Designing a nanobody against a Vibrionales DUF4376 domain-containing protein

The target, a DUF4376 domain-containing protein from Vibrionales, has this sequence: MISWPSLVKLDGDDELIYVASEQDFQAECSDMILGDDDHLIDSEGDSYSLKSHSNQLSLAKRADQYSVESVTKLIRNHEFQKAEVCLMKIHFLTIEEAIQSLAFERR

The starting nanobody, numbered sequentially like the target, is: QVQLVESGGGLVQAGGSLRLSCAASGFSISDDLIAWYRQAPGKEREWVAAINRNGDLTKYADSVKGRFTISRDNAKNTVYLQMNSLKPEDTAVYYCYVYDEKDYWGQGTQVTVSA

The two are predicted to dock like this:
């Protein structure tokens, strides 16, 4: 169903959250205050709305589909929030590759 | 058709000021990170400044920090570079850059700073 790894995008925040699995998703995100526009983006470009109920997160598939280009734009915005300024060199062939690029940050 | 057009360049004495504009057409910059680059003759294109989509985070190359200010007006679909205390080393063609489905560059505007 959900293609891991995935990203969590909080509306209005350029920092992305890398999640490697359902277990990591629940561990990272279960205590967050979530808005209606916050969503998860999987390795196939499918997006999912987030609902918190009794400290459990549920996912509902959205109609929106991400392309590798639109994920790349998110990664560039994320890297700019960090220290990176050589953004024109950030390109990816697949959505999975783009999401995996965030795995090395660990923080 | 997506297009970036730089303007405001020219010849100025050292210590002077110029204000560059980058007007976008064919798309809205309101969701885009925008950057300025420059290229002196015989040199590689180098990054100068960047601004995030809502304008609350700006970054500068060390060589221009404190002298240059990047800003944006999303309603006018335009990004600006205010250049103060100009030095001969700032002489270059200045380009604006955006990533929106692909990399876009303007055609550039020449800035020449005489001693």
């Amino acid at each position: 169903m959900i293609s891991w790894p995935s990203l969590v995008k909080l509306d209005g925040d350029d920092e992305l959250i890398y999640v490697a699995s359902e277990q990591d998703f629940q561990a990272e995100c279960s205590d967050m205050i979530l808005g209606d526009d916050d969503h998860l983006i999987d390795s196939e470009g499918d997006s999912y709305s987030l609902k918190s109920h009794s400290n459990q997160l549920s996912l509902a598939k959205r109609a929106d589909q991400y392309s590798v280009e639109s994920v790349t734009k998110l990664i560039r915005n994320h890297e700019f929030q960090k220290a990176e300024v050589c953004l024109m060199k950030i390109h990816f062939l697949t959505i999975e590759e783009a999401i995996q690029s965030l795995a090395f940050e660990r923080r | 058709q997506v297009q970036l057009v730089e303007s405001g360049g020219g010849l100025v004495q050292a210590g002077g000021s110029l204000r560059l504009s980058c007007a976008a057409s064919g798309f809205s910059i309101s969701d885009d990170l925008i950057a300025w680059y420059r290229q002196a003759p015989g040199k590689e294109r180098e990054w100068v400044a960047a601004i995030n989509r809502n304008g609350d985070l700006t970054k500068y190359a060390d060589s221009v920090k404190g002298r240059f200010t990047i800003s944006r007006d999303n309603a006018k679909n335009t990004v600006y570079l205010q250049m103060n205390s100009l030095k001969p080393e700032d002489t270059a063609v200045y380009y604006c850059y955006v990533y929106d489905e692909k990399d876009y560059w303007g055609q550039g505007t020449q800035v020449t700073v005489s001693a």

All structures and outcomes here are computed predictions, not measurements.

What does Y99F+D100A do in the nanobody's CDR3 loop? The pair is expected to enhance affinity and becomes the current lead. Tyr99 lay against the target's Thr72, Lys73 and Arg76; Phe99 keeps Arg76 and reaches the hydrophobic Leu87 and Met88, which plausibly suit a ring with no hydroxyl. Position 100 only grazes target Lys73 either way. The binder's Glu101 gains contact with target Ser70, while its Tyr97 loses a hydrogen bond to Arg76. Neither replacement can be credited alone.

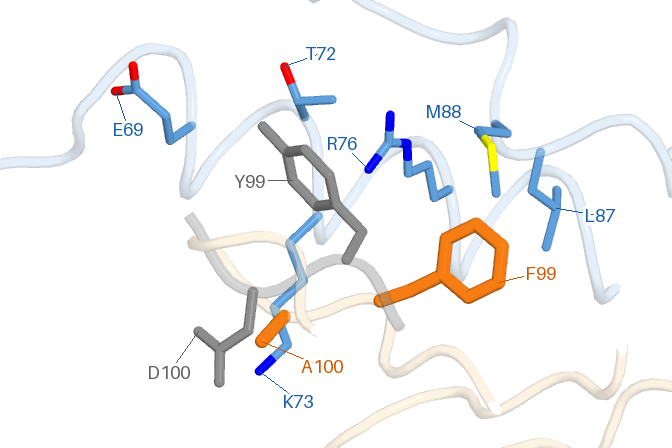
Y99F+D100A near target Lys73, Arg76, Leu87 and Met88, with old side chains gray, new ones orange and target residues blue. Throughout, dashed lines are the polar contacts of just the one model drawn; the text counts only contacts that most of the models share.

How does L33W fare in CDR1? It is a much poorer predicted binder. Leu33 rests against the target's Phe80 and Leu87, but with tryptophan the complex cannot be modelled reliably. The large double ring may not fit there.

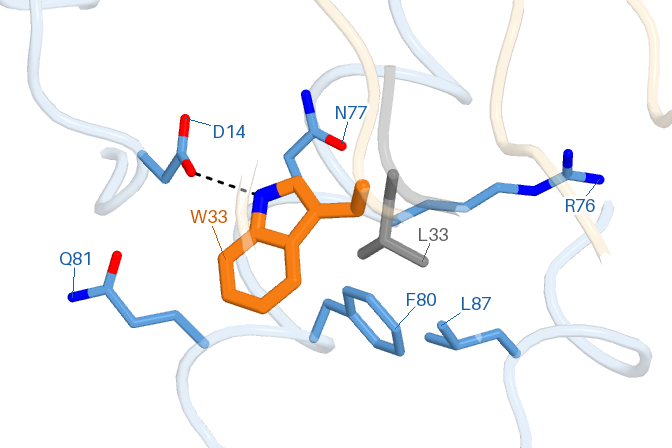
L33W with target Arg76, Asn77, Phe80 and Leu87.

And F99L, back in CDR3? The predicted effect is negative. Of Phe99's target partners, Arg76, Leu87 and Met88, leucine retains only Leu87. Being hydrophobic seems insufficient without the reach and flat face of a ring.

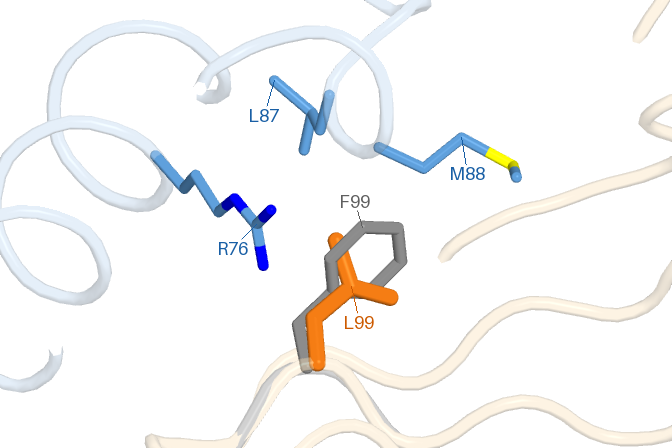
F99L with target Arg76, Leu87 and Met88.

What follows from D32Y in CDR1? It is expected to reduce affinity. Asp32 forms a salt bridge, a pairing of opposite charges, with the target's Lys73, whereas tyrosine merely leans on it. The binder's Asp31 also loses its salt bridge and backbone hydrogen bond to Lys73, and Phe99 loses contact with Arg76. A new bridge from binder Glu101 to Lys73 apparently cannot compensate.

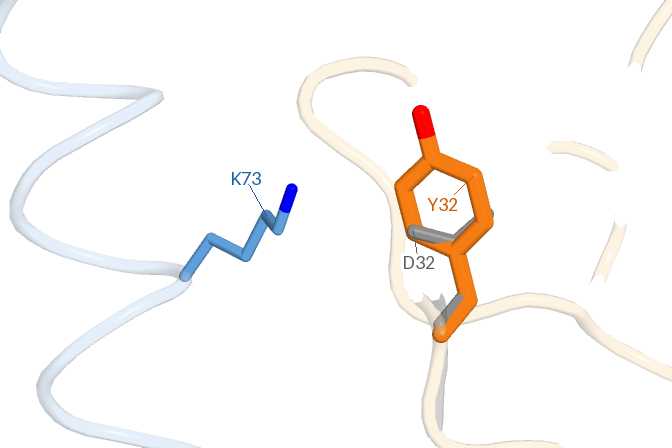
D32Y with target Lys73.

What about K59Y+Y97F, in CDR2 and CDR3? This is a better predicted binder and takes over as the current lead. Lys59 hydrogen-bonded to the backbone of the target's Phe80 and Lys82. Tyr59 bonds to the backbone of Phe80 and Ala83, and adds Ala83 to the existing packing on Phe80 and Val85. Tyrosine may suit this helix end and loop by offering both a polar tip and a nonpolar face. Phe97 touches target Met88 as Tyr97 did, and binder Leu33 shifts from Leu87 to Arg76 and Asn77. The replacements' separate shares are unknown.

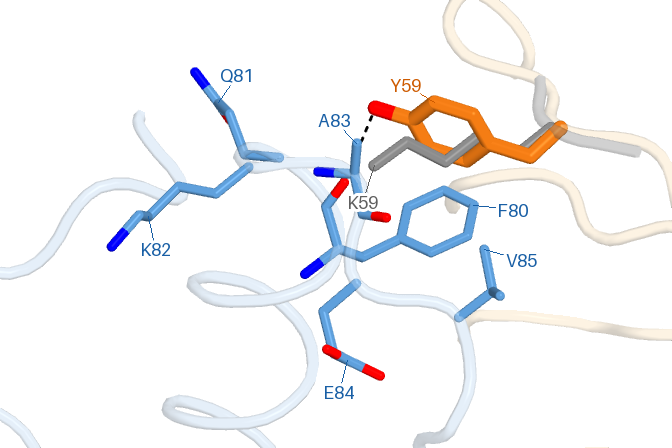
K59Y with the target stretch from Phe80 to Val85.

How does CDR2 respond to R53K+Y59W? The predicted effect is strongly negative, and no dependable binding arrangement emerges. Arg53 had a salt bridge to the target's Asp14, though it also sat near the like-charged Lys9. Lysine keeps the charge with a different geometry, while tryptophan at 59 adds bulk and lacks the hydroxyl. Either could be responsible.

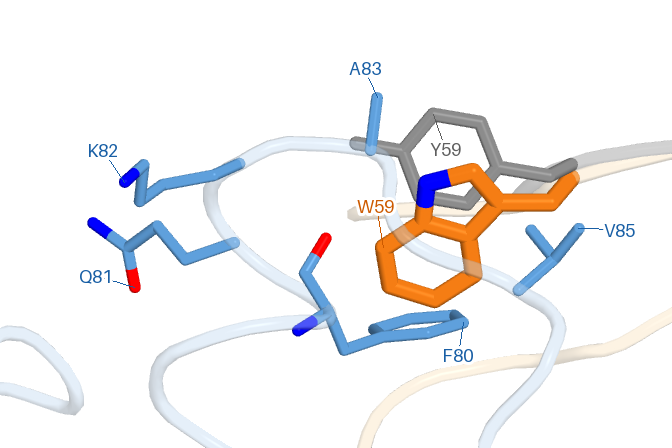
Y59W, laid onto the earlier design's pose, with target Phe80, Ala83 and Val85.

Where does I51A+F97K take the design? It yields a poorer predicted binder. Position 51 in CDR2 scarcely meets the target's Phe80 before or after, and Lys97 still touches Met88. The binder's Leu33 trades Asn77 for Leu87. These contacts explain little, but a charge beside nonpolar Met88 could be costly, as could removing Ile51's bulk from the nanobody's fold.

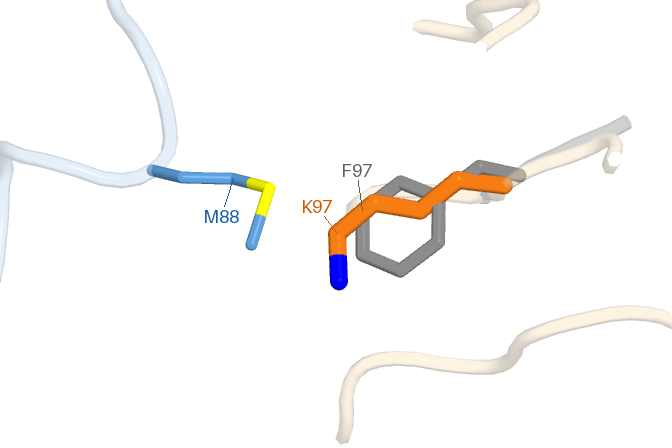
F97K with target Met88.

What does L33I do in CDR1? It is expected to enhance affinity, and is carried forward in the current lead. Leu33 touched the target's Arg76, Asn77 and Phe80; Ile33 exchanges Arg76 for Leu87. The binder's Glu101 also gains contact with target Glu69, and its Leu57 loses Gln81. Isoleucine is the same size as leucine but branches nearer the backbone, a shape that may fit better against Phe80 and Leu87.

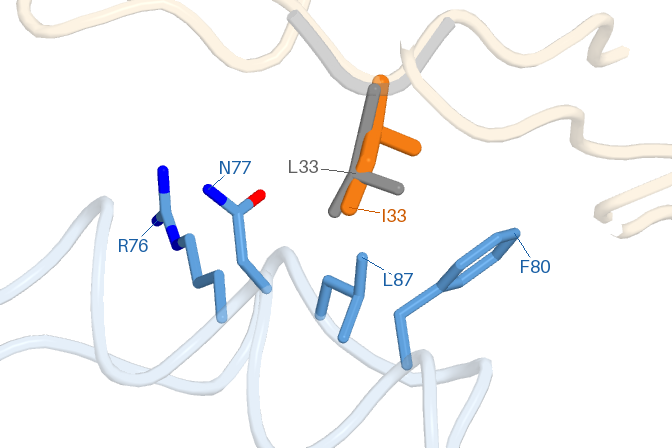
L33I with target Arg76, Asn77, Phe80 and Leu87.

And D31L, in the same loop? The predicted effect is negative. The backbone hydrogen bond to the target's Lys73 survives, since it needs no particular side chain, but the salt bridge disappears. Binder Glu101 also loses contact with Glu69. The lost charge pairing is the likelier cause.

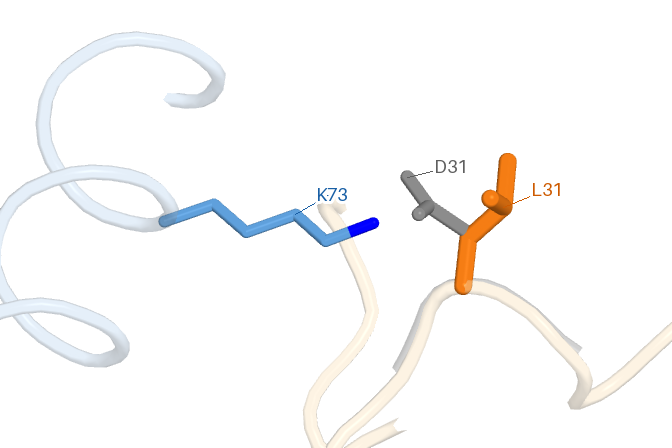
D31L with target Lys73.

What comes of N52G in CDR2? Predicted binding is about the same, and the current lead keeps Asn52. Asparagine sits against the target's Phe80, which glycine hardly reaches, so this particular contact appears to contribute little.

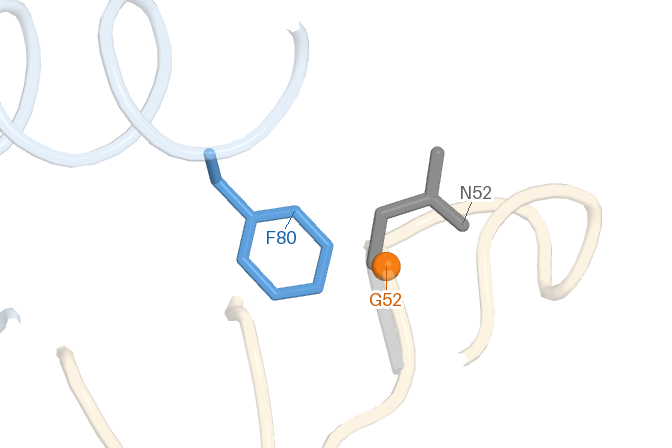
N52G with target Phe80.

How does D32N+L57I, spanning CDR1 and CDR2, compare? It is expected to reduce affinity. Neutral Asn32 makes a hydrogen bond to the target's Lys73 where Asp32 made a salt bridge, and Ile57 only brushes the Phe80 that Leu57 packed against. Both changes are chemically modest, yet either loss could account for the result.

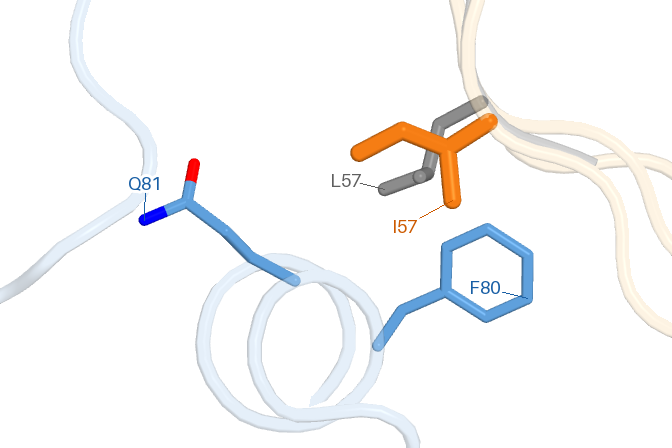
L57I with target Phe80 and Gln81.

What happens with F99A in CDR3? The variant is a poorer predicted binder. Phenylalanine's packing on the target's Arg76, Leu87 and Met88 gives way to glancing contact with Lys73, Arg76 and Leu87. As with leucine, the smaller side chain seems unable to span this patch.

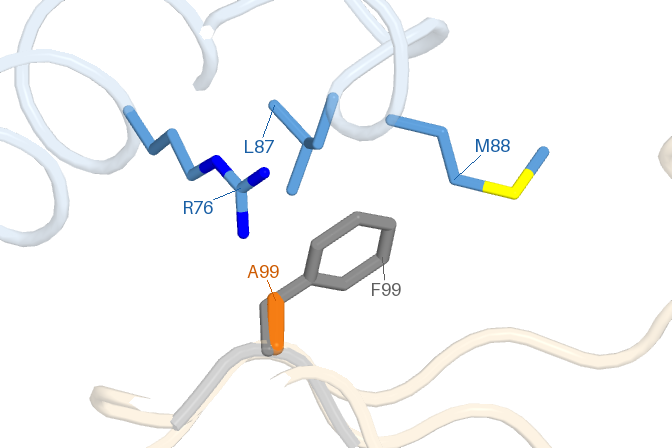
F99A with target Arg76, Leu87 and Met88.

What is the result of I51F+Y59N in CDR2? It is expected to reduce affinity sharply, and the nanobody's placement becomes uncertain. Asparagine may be too short to reproduce Tyr59's bonds to the target backbone and its packing on Phe80, Ala83 and Val85. Ile51 had little target contact, but a bulkier phenylalanine could distort the nanobody itself. This trial cannot separate the two explanations.

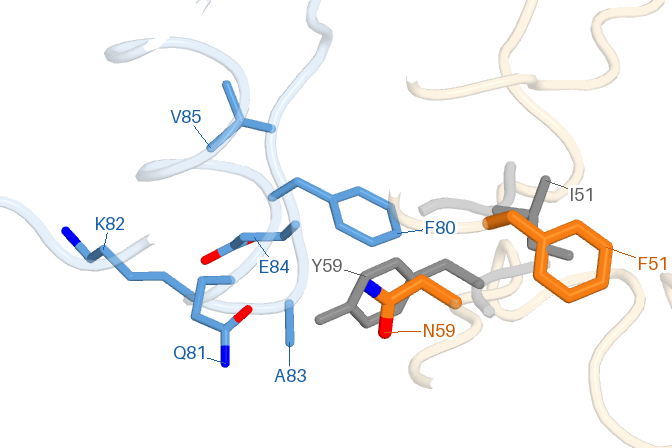
I51F+Y59N with the target stretch from Phe80 to Val85.

And Y59W+D103Y, in CDR2 and CDR3? This is a far poorer predicted binder, with no trustworthy model of the complex. It alters both Tyr59 and Asp103, which had a salt bridge to the target's Arg76. Both variants carrying Trp59 fare badly, casting suspicion on it, although each has a second replacement.

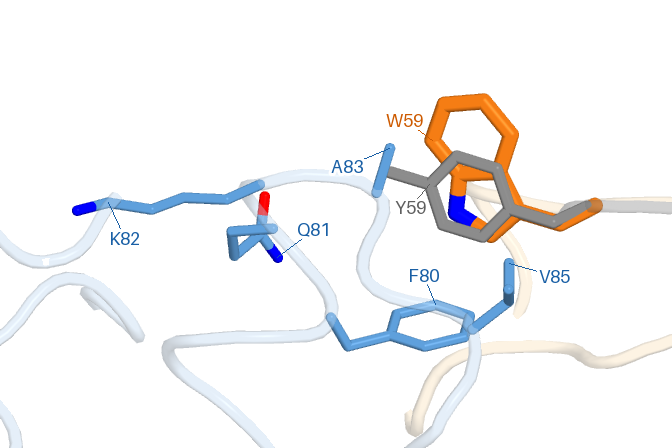
Y59W with target Phe80, Ala83 and Val85.

What does I33M bring to CDR1? The predicted effect is strongly negative. Met33 keeps Ile33's contacts with the target's Asn77, Phe80 and Leu87 and adds Arg76, while binder Leu57 regains Gln81, so the contacts do not explain the drop. Together with the tryptophan result, it suggests that this site prefers a compact, branched side chain to a longer or larger one.

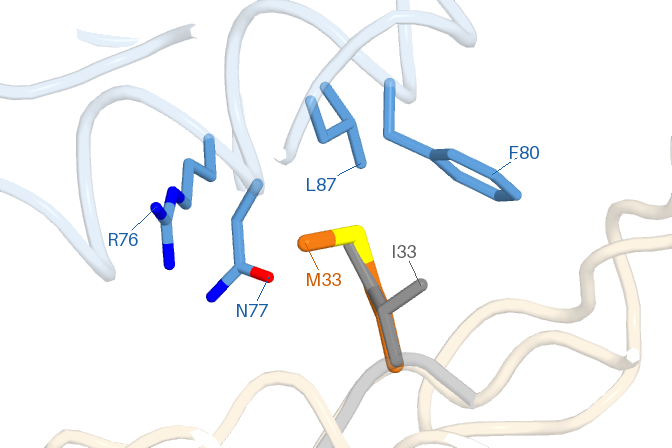
I33M with target Arg76, Asn77, Phe80 and Leu87.

How does A100G+D103Q play out in CDR3? The predicted effect is roughly neutral, and the current lead stays. Gln103 gives up the salt bridge to the target's Arg76 and hardly touches it, while Gly100 makes a backbone hydrogen bond to that arginine, which Ala100 only skimmed. The gain may offset the loss, or neither may matter much.

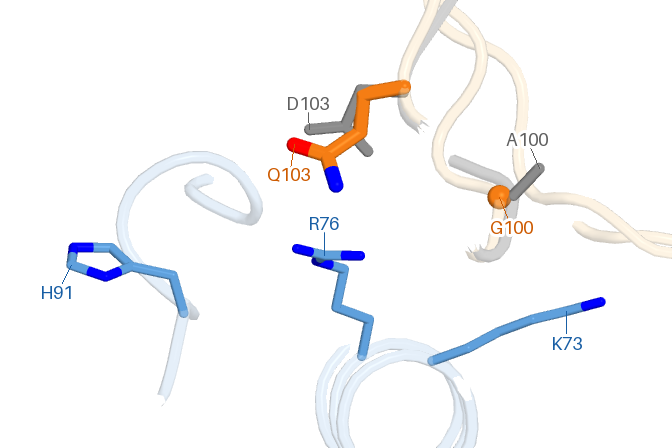
A100G+D103Q with target Lys73, Arg76 and His91.

The best design overall carries L33I+K59Y+Y97F+Y99F+D100A. It is a far better predicted binder than the start, with a confidently modelled interface, and its sequence is: QVQLVESGGGLVQAGGSLRLSCAASGFSISDDIIAWYRQAPGKEREWVAAINRNGDLTYYADSVKGRFTISRDNAKNTVYLQMNSLKPEDTAVYYCFVFAEKDYWGQGTQVTVSA

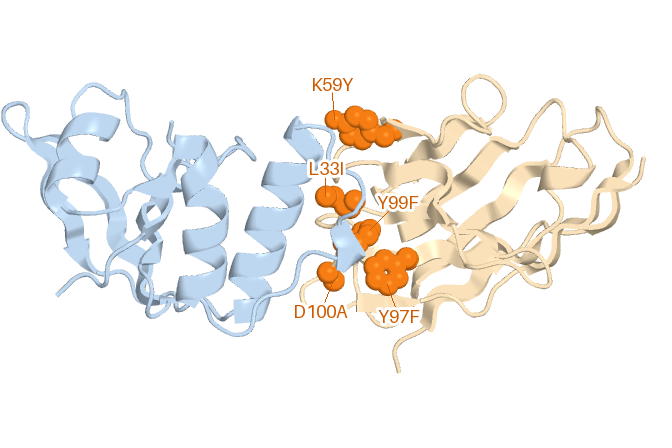
The final complex, with the target pale blue, the binder pale orange and the side chains that differ from the start as orange spheres.

For this target, the predictions favor a binder that covers the hydrophobic surface of Phe80, Val85, Leu87 and Met88. On the nanobody, that means compact, branched isoleucine at 33 and phenylalanine at 99, whose ring spans target Arg76, Leu87 and Met88. Tyr59, bonding to the target backbone at Phe80 and Ala83, and Phe97, against Met88, are favored as a pair. Binder Leu57 adds packing on Phe80, and framework residues Tyr37, Trp47 and Trp105 lie against Met88 or Val85.

The predictions also favor complementary charge, most clearly binder Asp31 and Asp32 facing target Lys73. The salt bridges from binder Arg53 to Asp14 and from Asp103 to Arg76 persist, but neither is tested alone, and the latter can be lost alongside A100G at little predicted cost. Binder Asn52 appears dispensable.

The replacements to avoid, by these predictions, are tryptophan or methionine at 33, smaller side chains at 99, and uncharged residues at 31 or 32. Tryptophan or asparagine at 59, lysine at 53 or 97, isoleucine at 57, tyrosine at 103 and changes at 51 are also suspect, though each is seen only in combination.